# A nanobody against a Deinococcus head-tail adaptor protein

The starting design was a 117-residue nanobody (VHH) that had no reliable modelled position on its target, a head-tail adaptor protein from Deinococcus. The target sequence may represent a single domain of that protein.

Target sequence: MSAHATLRRPEPEVVTLLVRTTTAGRLGEGTATYAPGETVRARVSPITAEQANRAGLSSTVTRLRIRFVPTRPVAVGDRYQLRGRTWEAISVEGRTSYAAALVEARP

Starting nanobody: QVQLQESGGGLVQAGGSLRLSCAASGSISSFYQMGWYRQAPGKQRELVAVIRSSYTYYADSVKGRFTISRDNAKNTVYLQMDSLRPEDTAVYYCNADDGRPTAKVYWGQGTQVTVSS

The two are predicted to dock like this:
């Protein structure tokens, strides 16, 4: 029925996928830094303290779940710019047409 | 341990083209990311381009002129450099990044690119 078919999720947010780069160093060493890359539209939802506790995660850290159509492989440690802050993926789920990342705010 | 060997550098006239190669001693598909960096005399090493699977990213100064690509069968990453400018003169380094927070990053020895006016 049309009412069920029109139930909408919150408006997707613009998320910048950060690009991992390496500063110069000795052979076999480098420091990772992050630069702005492409943007995607993502659905963003908070994770509750209760959900964090069941997963064995500290409840004092702000976390989000972001979901988007991937333009690149997803990995733990990936970083994103969203809501004026930098976020880091602590877990990821990647499929051909769908990616989800659980992210923590970076200081 | 992975070893990286760059080749394809040389002297070229402004507006010309060069193709750099980075041959890896192991599978390049096992790395999180491969990249090209460059260091001009008296300057810090800077990002040129990175490739991760089919995803590519370029520094603003080279967008539209340089193309990074990979050939998994040959374990080789390429940098096609077109419309070269004297400002592109530098030693070009290939690297491999395994993506871990405490990861080692592997560098090649570098190949010189010199663009004359």
């Amino acid at each position: 029925m049309s009412a069920h078919a029109t139930l909408r999720r919150p408006e997707p947010e613009v998320v910048t996928l950060l690009v991992r780069t390496t500063t110069a160093g000795r052979l076999g060493e480098g420091t990772a830094t992050y630069a702005p890359g492409e943007t995607v539209r993502a659905r963003v939802s908070p994770i509750t303290a209760e959900q964090a506790n069941r997963a064995g995660l500290s409840s004092t850290v702000t976390r989000l779940r972001i979901r988007f159509v991937p333009t690149r492989p997803v990995a733990v440690g990936d970083r994103y710019q969203l809501r004026g802050r930098t976020w880091e993926a602590i877990s990821v789920e990647g499929r051909t047409s769908y990616a989800a990342a659980l992210v923590e705010a970076r200081p | 341990q992975v070893q990286l060997q760059e080749s394809g550098g040389g002297l070229v006239q402004a507006g010309g083209s060069l193709r750099l190669s980075c041959a890896a001693s192991g599978s390049i598909s096992s790395f999180y990311q491969m990249g090209w960096y460059r260091q001009a005399p008296g300057k810090q090493r800077e990002l040129v381009a990175v490739i991760r699977s089919s995803y590519t990213y370029y520094a603003d100064s080279v967008k539209g002129r340089f193309t990074i690509s990979r050939d998994n069968a040959k374990n080789t990453v390429y940098l096609q450099m077109d419309s070269l400018r004297p400002e592109d003169t530098a030693v070009y380094y290939c690297n491999a990044d395994d993506g871990r927070p405490t990861a080692k990053v592997y560098w090649g020895q570098g190949t010189q690119v010199t663009v004359s006016s």

All structures were computed, and each change was judged from a structure prediction model's interface score, with nothing measured. Each design was built on the best so far, the incumbent, and compared with it. Residues are numbered sequentially along each chain, without an antibody numbering scheme, and all changes were in the nanobody.

## The three CDR loops

Design 1 combined Gln33Tyr in CDR1, Arg52Val in CDR2, and Gly99Gln and Ala103Ser in CDR3. It was inferior to the starting design by the score. The changes added an aromatic ring and removed a positive charge, but neither sequence had a dependable pose, so no contact could explain the result.

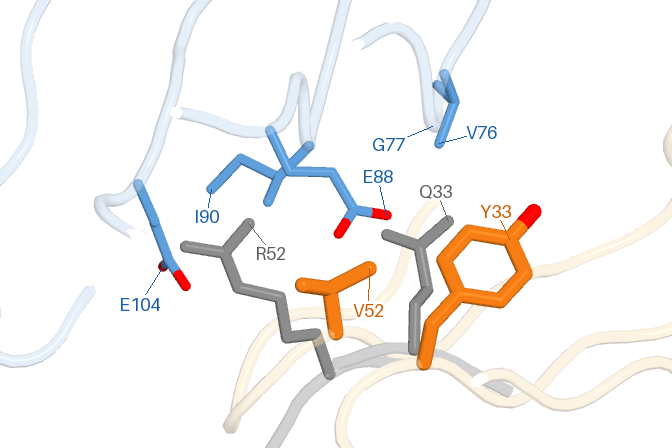
Arg52Val and Gln33Tyr near target Val76, Glu88 and Ile90, with the old binder laid onto the new pose, old side chains in gray, new ones in orange and target residues in blue. Each close-up shows one of several predicted models, with close polar atoms joined by dashes; only those that persist from model to model count as bonds in the text.

Design 2 carried Tyr32Trp in CDR1 and Asp97Asn in CDR3, and predicted affinity fell. One change enlarged a ring and removed its hydroxyl, while the other neutralized an acid with little alteration in shape. The placement stayed uncertain, and their effects could not be separated.

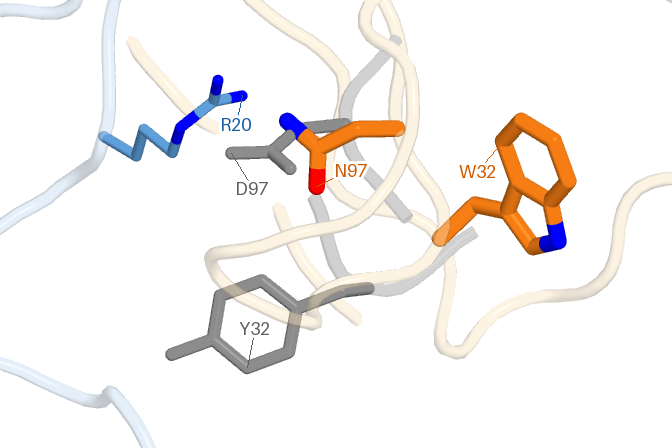
Asp97Asn and Tyr32Trp near target Arg20, with the old binder laid onto the new pose.

Design 3 paired Tyr55Gly in CDR2 with Gly99Tyr in CDR3. The modelled interface deteriorated. In effect, a tyrosine had moved from one loop to the other and a flexible glycine had taken its place, without giving the nanobody a definite site.

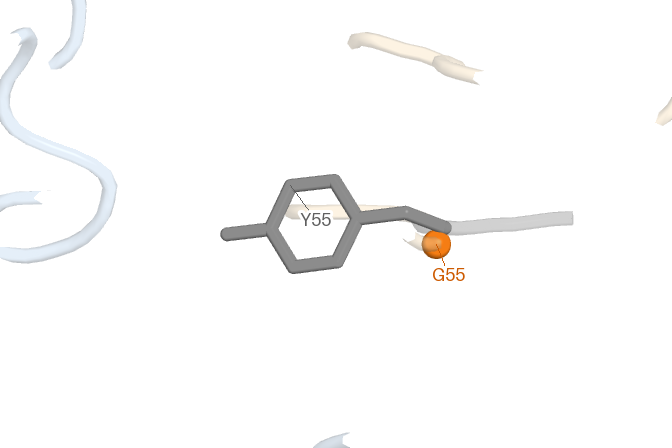
Tyr55Gly, with the old binder laid onto the new pose and no target residue near enough to draw.

Design 4 made two changes in CDR2, Arg52Tyr and Tyr57Gly, and proved inferior by the score. The loop gave up a positive charge and gained backbone freedom. Both designs that replaced Arg52 had now lost ground, although neither changed it alone or yielded a trustworthy pose.

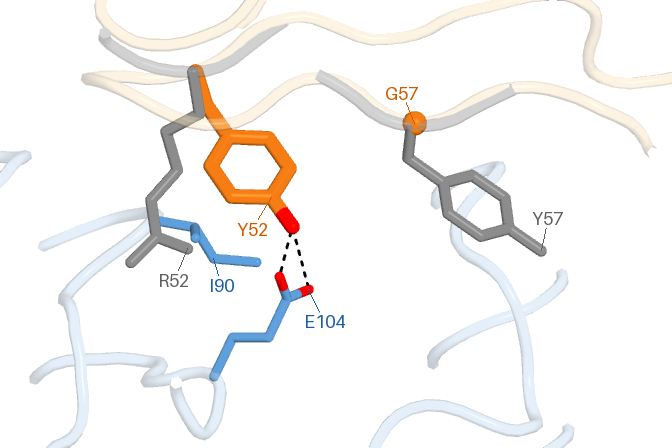
Arg52Tyr and Tyr57Gly near target Ile90 and Glu104, with the old binder laid onto the new pose.

Design 5 introduced Gly99Leu alone, and predicted affinity dropped. Leucine supplied CDR3 with a hydrophobic side chain where there had been none, but in this background the model still could not place the nanobody reliably.

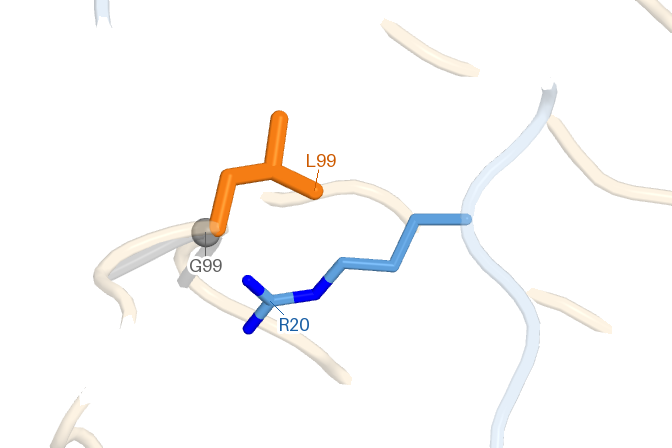
Gly99Leu beside target Arg20.

Design 6 brought together Tyr32His, Ser53Tyr, Tyr55Arg and Arg100Ser, spanning all three loops. The modelled interface worsened. Positive charge shifted from CDR3 to CDR2 and the aromatic side chains were rearranged, but the pose remained unresolved and no single change could be blamed.

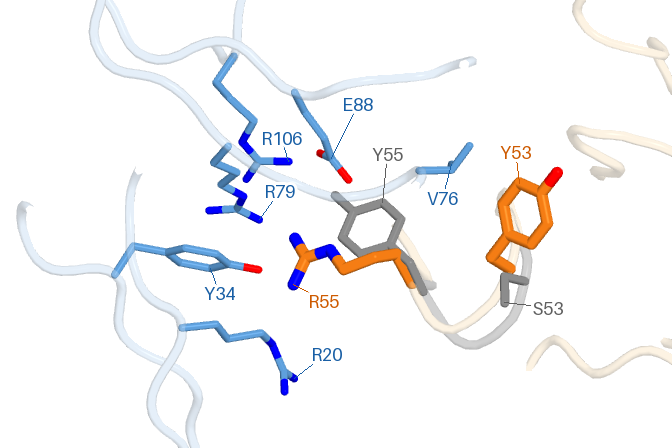
Tyr55Arg and Ser53Tyr near target Arg20, Tyr34, Arg79 and Glu88, with the old binder laid onto the new pose.

## CDR2 and CDR3

Design 7 joined Tyr55Asn to Asp97Lys and was inferior by the score. A small amide replaced the ring in CDR2, and a charge was reversed in CDR3. As in design 2, removing the acid at position 97 accompanied a decline, with no dependable contacts to show why.

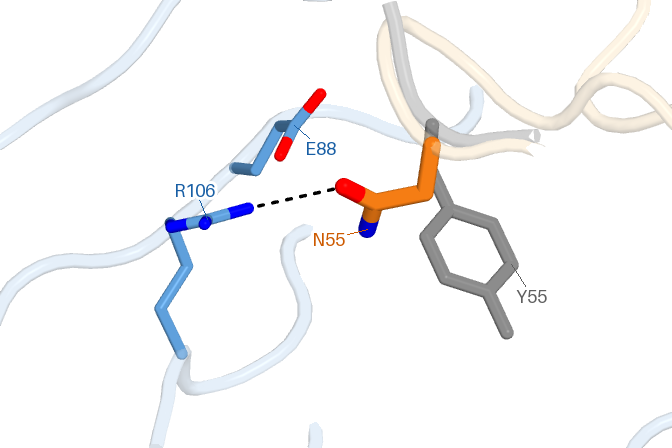
Tyr55Asn near target Glu88 and Arg106, with the old binder laid onto the new pose.

Design 8 combined Tyr55Ile with Gly99Phe, and predicted affinity declined. Both new side chains were hydrophobic, one branched and one aromatic. Such groups can drive association when they find a matching surface, but no convincing fit emerged.

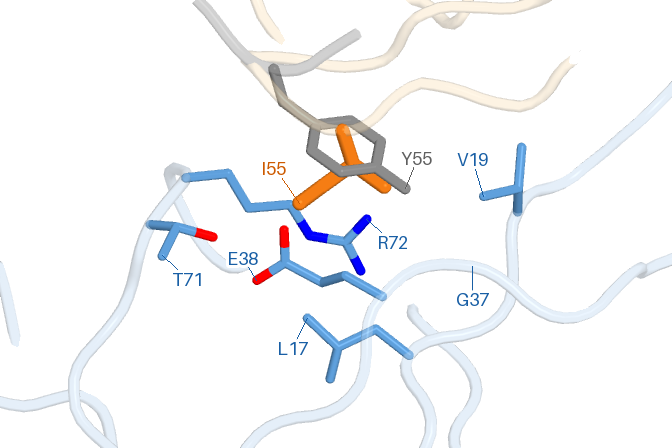
Tyr55Ile near target Leu17, Val19, Glu38 and Arg72.

Design 9 carried only Tyr55Thr, and the modelled interface deteriorated. Threonine kept a hydroxyl but lacked the reach and flat face of tyrosine. The pose was still unsettled, leaving the reason open.

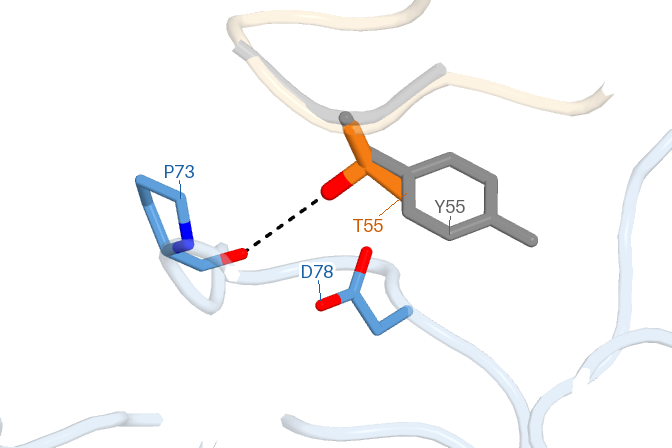
Tyr55Thr near target Pro73 and Asp78, with the old binder laid onto the new pose.

Design 10 contained Gln33Glu, Ser53Gly, Tyr57Pro and Gly99Asp. By the score, it was inferior. It added negative charge to CDR1 and CDR3 and altered the backbone preferences of CDR2, without producing a credible placement. The starting design remained the incumbent.

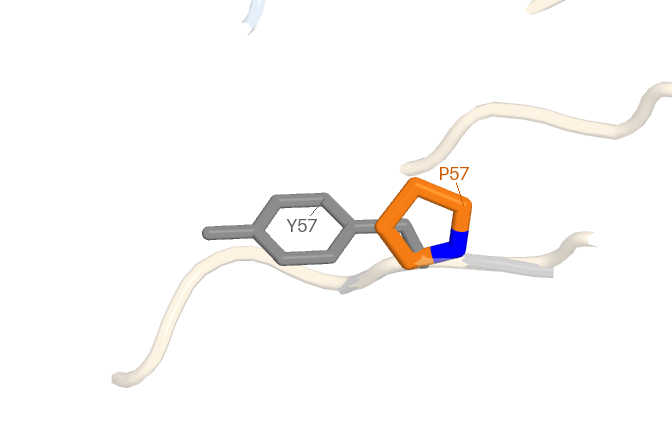
Tyr57Pro, with the old binder laid onto the new pose and no target residue within drawing range.

Design 11 made the single change Tyr55Trp, and predicted affinity rose sharply. The nanobody now had a defined pose, in which Trp55 rested against target Val19, Arg72 and Pro73.

This patch suited a broad aromatic group: valine and proline offer nonpolar surfaces, and the long arginine side chain can lie along a ring. The fused rings of tryptophan probably spanned the patch better than tyrosine or the other replacements tried there. This design became the incumbent.

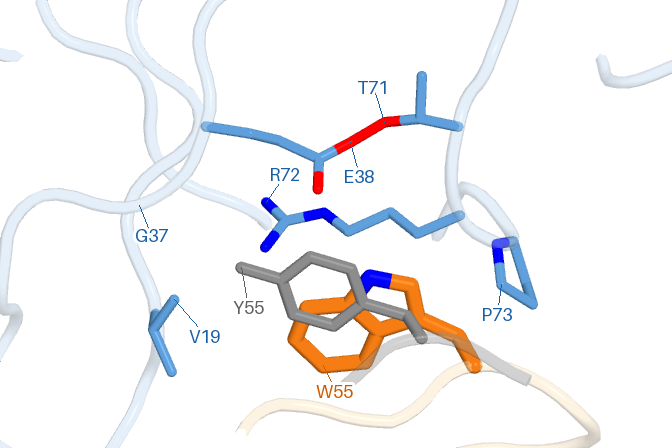
Tyr55Trp among target Val19, Glu38, Thr71, Arg72 and Pro73.

Design 12 added Gly99Leu and Ala103Pro in CDR3. The modelled interface improved, and both changes were carried forward. Gly99 had only grazed target Arg20, whereas Leu99 packed against it and against target Gly77. Ala103 had brushed target Arg20, Glu29, Gly30 and Thr31, but Pro103 made no lasting contact. A backbone hydrogen bond from binder Arg100 to target Arg20 also disappeared.

Leucine may have covered the nonpolar stem of the target arginine while proline stiffened the loop, though neither could be credited alone. Gly99Leu had been unfavorable in design 5, so its value may have depended on Trp55, Pro103 or both.

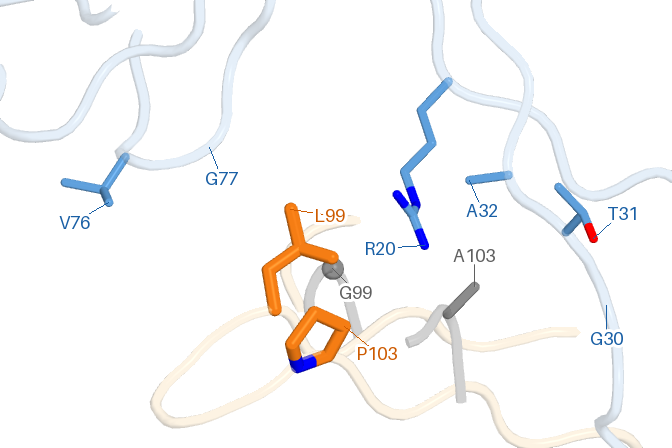
Gly99Leu and Ala103Pro near target Arg20, Gly30, Thr31 and Gly77.

Design 13 introduced Ser53Asp and Tyr57His in CDR2, with Asp98Ser and Pro101Gly in CDR3. It was superior by the score and became the incumbent with all four changes. Asp53 lay against target Pro73, which serine had only skimmed, and His57 preserved the packing that tyrosine had made on target Val19. Positions 98 and 101 had no persistent target contact before or after, and binder Leu99 lost its contact with target Gly77.

The closer fit at position 53 was a plausible contributor, but effects on loop shape could have mattered as much.

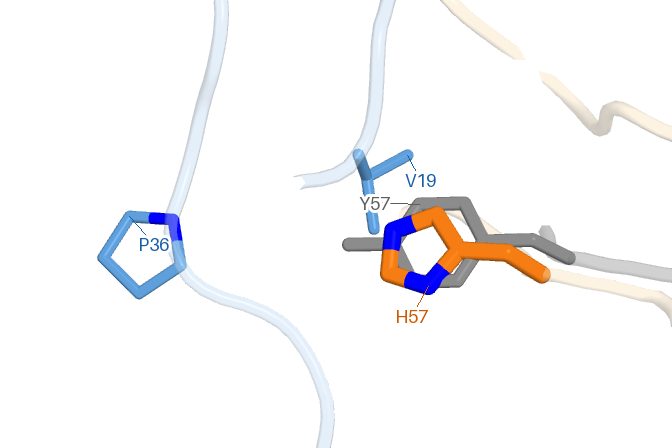
Tyr57His beside target Val19 and Pro36.

## The surface around target Arg20

Design 14 changed Tyr32 in CDR1 (Tyr32Gln), and predicted affinity fell steeply. The tyrosine had packed against target Arg20 and Ala75 and formed a hydrogen bond to target Asp78. Glutamine kept only a glancing contact with Ala75, and the salt bridge between binder Arg100 and target Glu88 was lost too.

Although glutamine can donate hydrogen bonds, it apparently could not replace a rigid ring that both filled the space and held a polar group in position. The change was discarded.

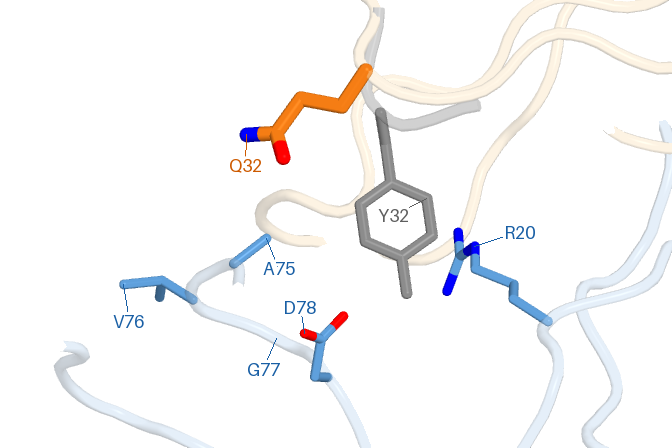
Tyr32Gln near target Arg20, Ala75 and Asp78.

Design 15 carried Val50Thr in CDR2 and was inferior by the score. Valine had made light contact with target Val19 and Arg20, while threonine maintained none. The two side chains are similar in shape, so trading a methyl for a hydroxyl may have put a polar group where a nonpolar one fitted better. The contacts were too slight to establish this, and valine stayed.

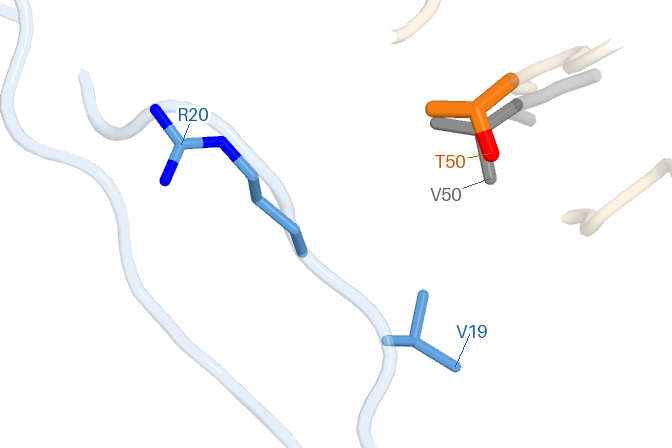
Val50Thr near target Val19 and Arg20.

Design 16 introduced Tyr32Gly. The modelled interface deteriorated, though less than it had with glutamine. Glycine kept none of the tyrosine's contacts with target Arg20, Ala75 and Asp78, and the salt bridge from binder Arg100 to target Glu88 again disappeared.

Binder Pro103, however, now packed against target Arg20, which may have offered partial compensation. Both replacements suggested that Tyr32 supported a neighboring CDR3 interaction as well as making its own, and it was retained.

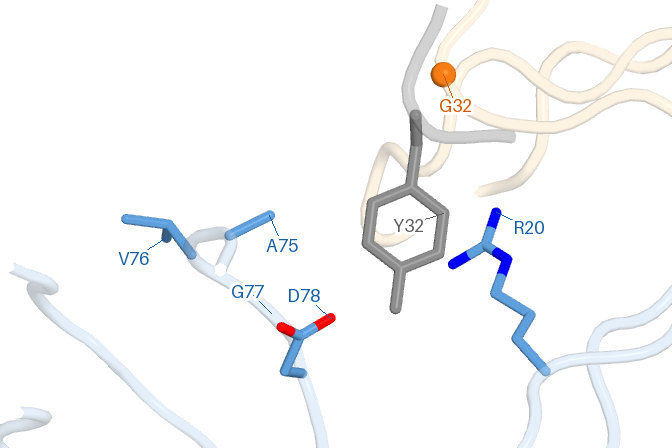
Tyr32Gly near target Arg20, Ala75 and Asp78.

## The surface around target Val19 and Pro73

Design 17 combined Trp55Tyr and Leu99Gly, restoring two starting residues. Predicted affinity fell by a wide margin. Tyr55 still lay against target Arg72 and Pro73 but lacked tryptophan's contact with target Val19. Gly99 formed a backbone hydrogen bond to target Arg20 in place of leucine's packing. Elsewhere, binder Val105 gained contact with target Gly30, while binder Tyr32 lost its packing on target Ala75.

The new interactions apparently did not make up for the lost nonpolar contact. This agreed with design 11, although the loss could not be divided between the two changes. Neither was kept.

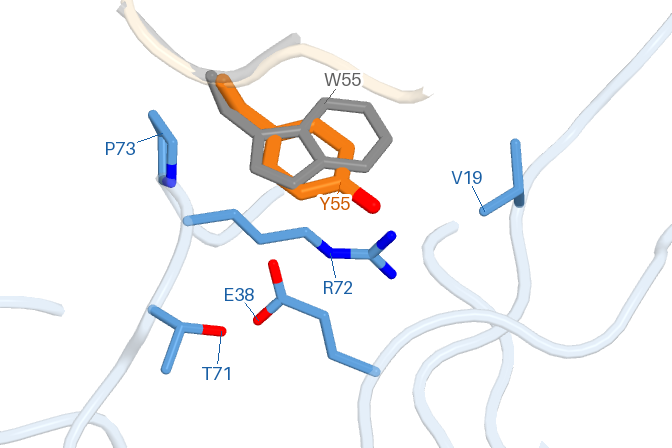
Trp55Tyr near target Val19, Arg72 and Pro73.

Design 18 paired Trp55Gly with His57Tyr and was far inferior by the score. Trp55 had covered target Val19, Arg72 and Pro73, with His57 also against Val19. After the changes, the model could no longer place the nanobody with confidence. Tyr57 had been compatible with a defined pose in designs 11 and 12, so removal of the tryptophan was the likelier cause.

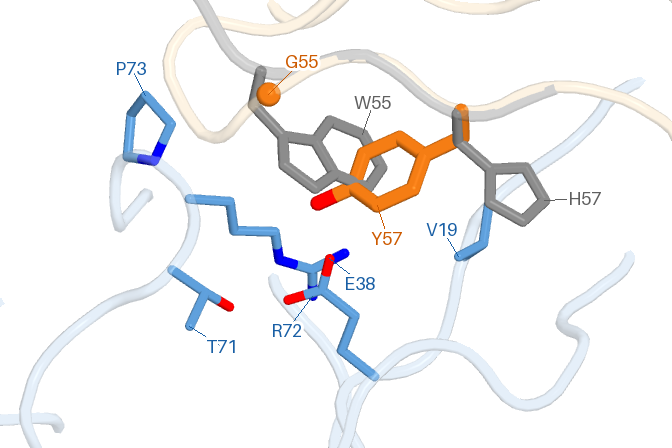
Trp55Gly and His57Tyr near target Val19, Arg72 and Pro73, with the variant laid onto the earlier design's pose.

## The interface as a whole

Design 13 was the best overall. It carried Ser53Asp, Tyr55Trp, Tyr57His, Asp98Ser, Gly99Leu, Pro101Gly and Ala103Pro. It was far superior to the start by the score, although its modelled interface was only moderately confident.

Final nanobody: QVQLQESGGGLVQAGGSLRLSCAASGSISSFYQMGWYRQAPGKQRELVAVIRDSWTHYADSVKGRFTISRDNAKNTVYLQMDSLRPEDTAVYYCNADSLRGTPKVYWGQGTQVTVSS

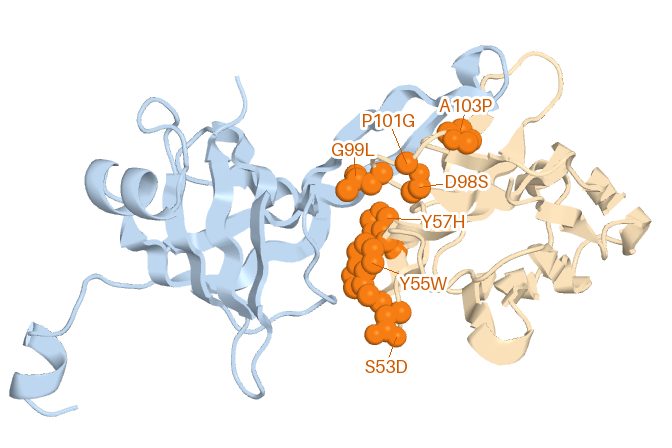
The whole final complex, with the target in pale blue, the binder in pale orange and side chains that differ from the start as orange spheres.

The predictions favored two aromatic anchors, each supported by single changes. Binder position 55 called for tryptophan, broad enough to cover target Val19, Arg72 and Pro73. Position 32 called for tyrosine, with a ring against target Arg20 and Ala75 and a hydrogen bond to target Asp78. Nonpolar valine was preferred to threonine at position 50. With less certain individual roles, binder Asp53 and His57 flanked the tryptophan, and Leu99 lay against target Arg20.

Complementary polar groups surrounded these anchors, although none was tested alone. Binder Asp97 formed a salt bridge with target Arg20, whose backbone was hydrogen bonded to binder Gln33. Binder Arg100 paired with target Glu88. Binder Arg52 paired with target Asp78 and bonded to the backbone of target Pro73, despite lying near the like charge of target Arg72.

The framework extended the interface along a target strand, through positions that were never varied. Binder Leu47 met target Thr21, and binder Arg45 met target Ala24. Binder Tyr37 and Trp107, together with Val105 of CDR3, packed around target Thr22, with Tyr37 also bonding to its backbone.

For this target, the predictions favored keeping those charge pairs and the nonpolar cover over Val19, Arg20 and Pro73. They argued against shrinking Trp55, removing the ring of Tyr32, or adding a hydroxyl at position 50.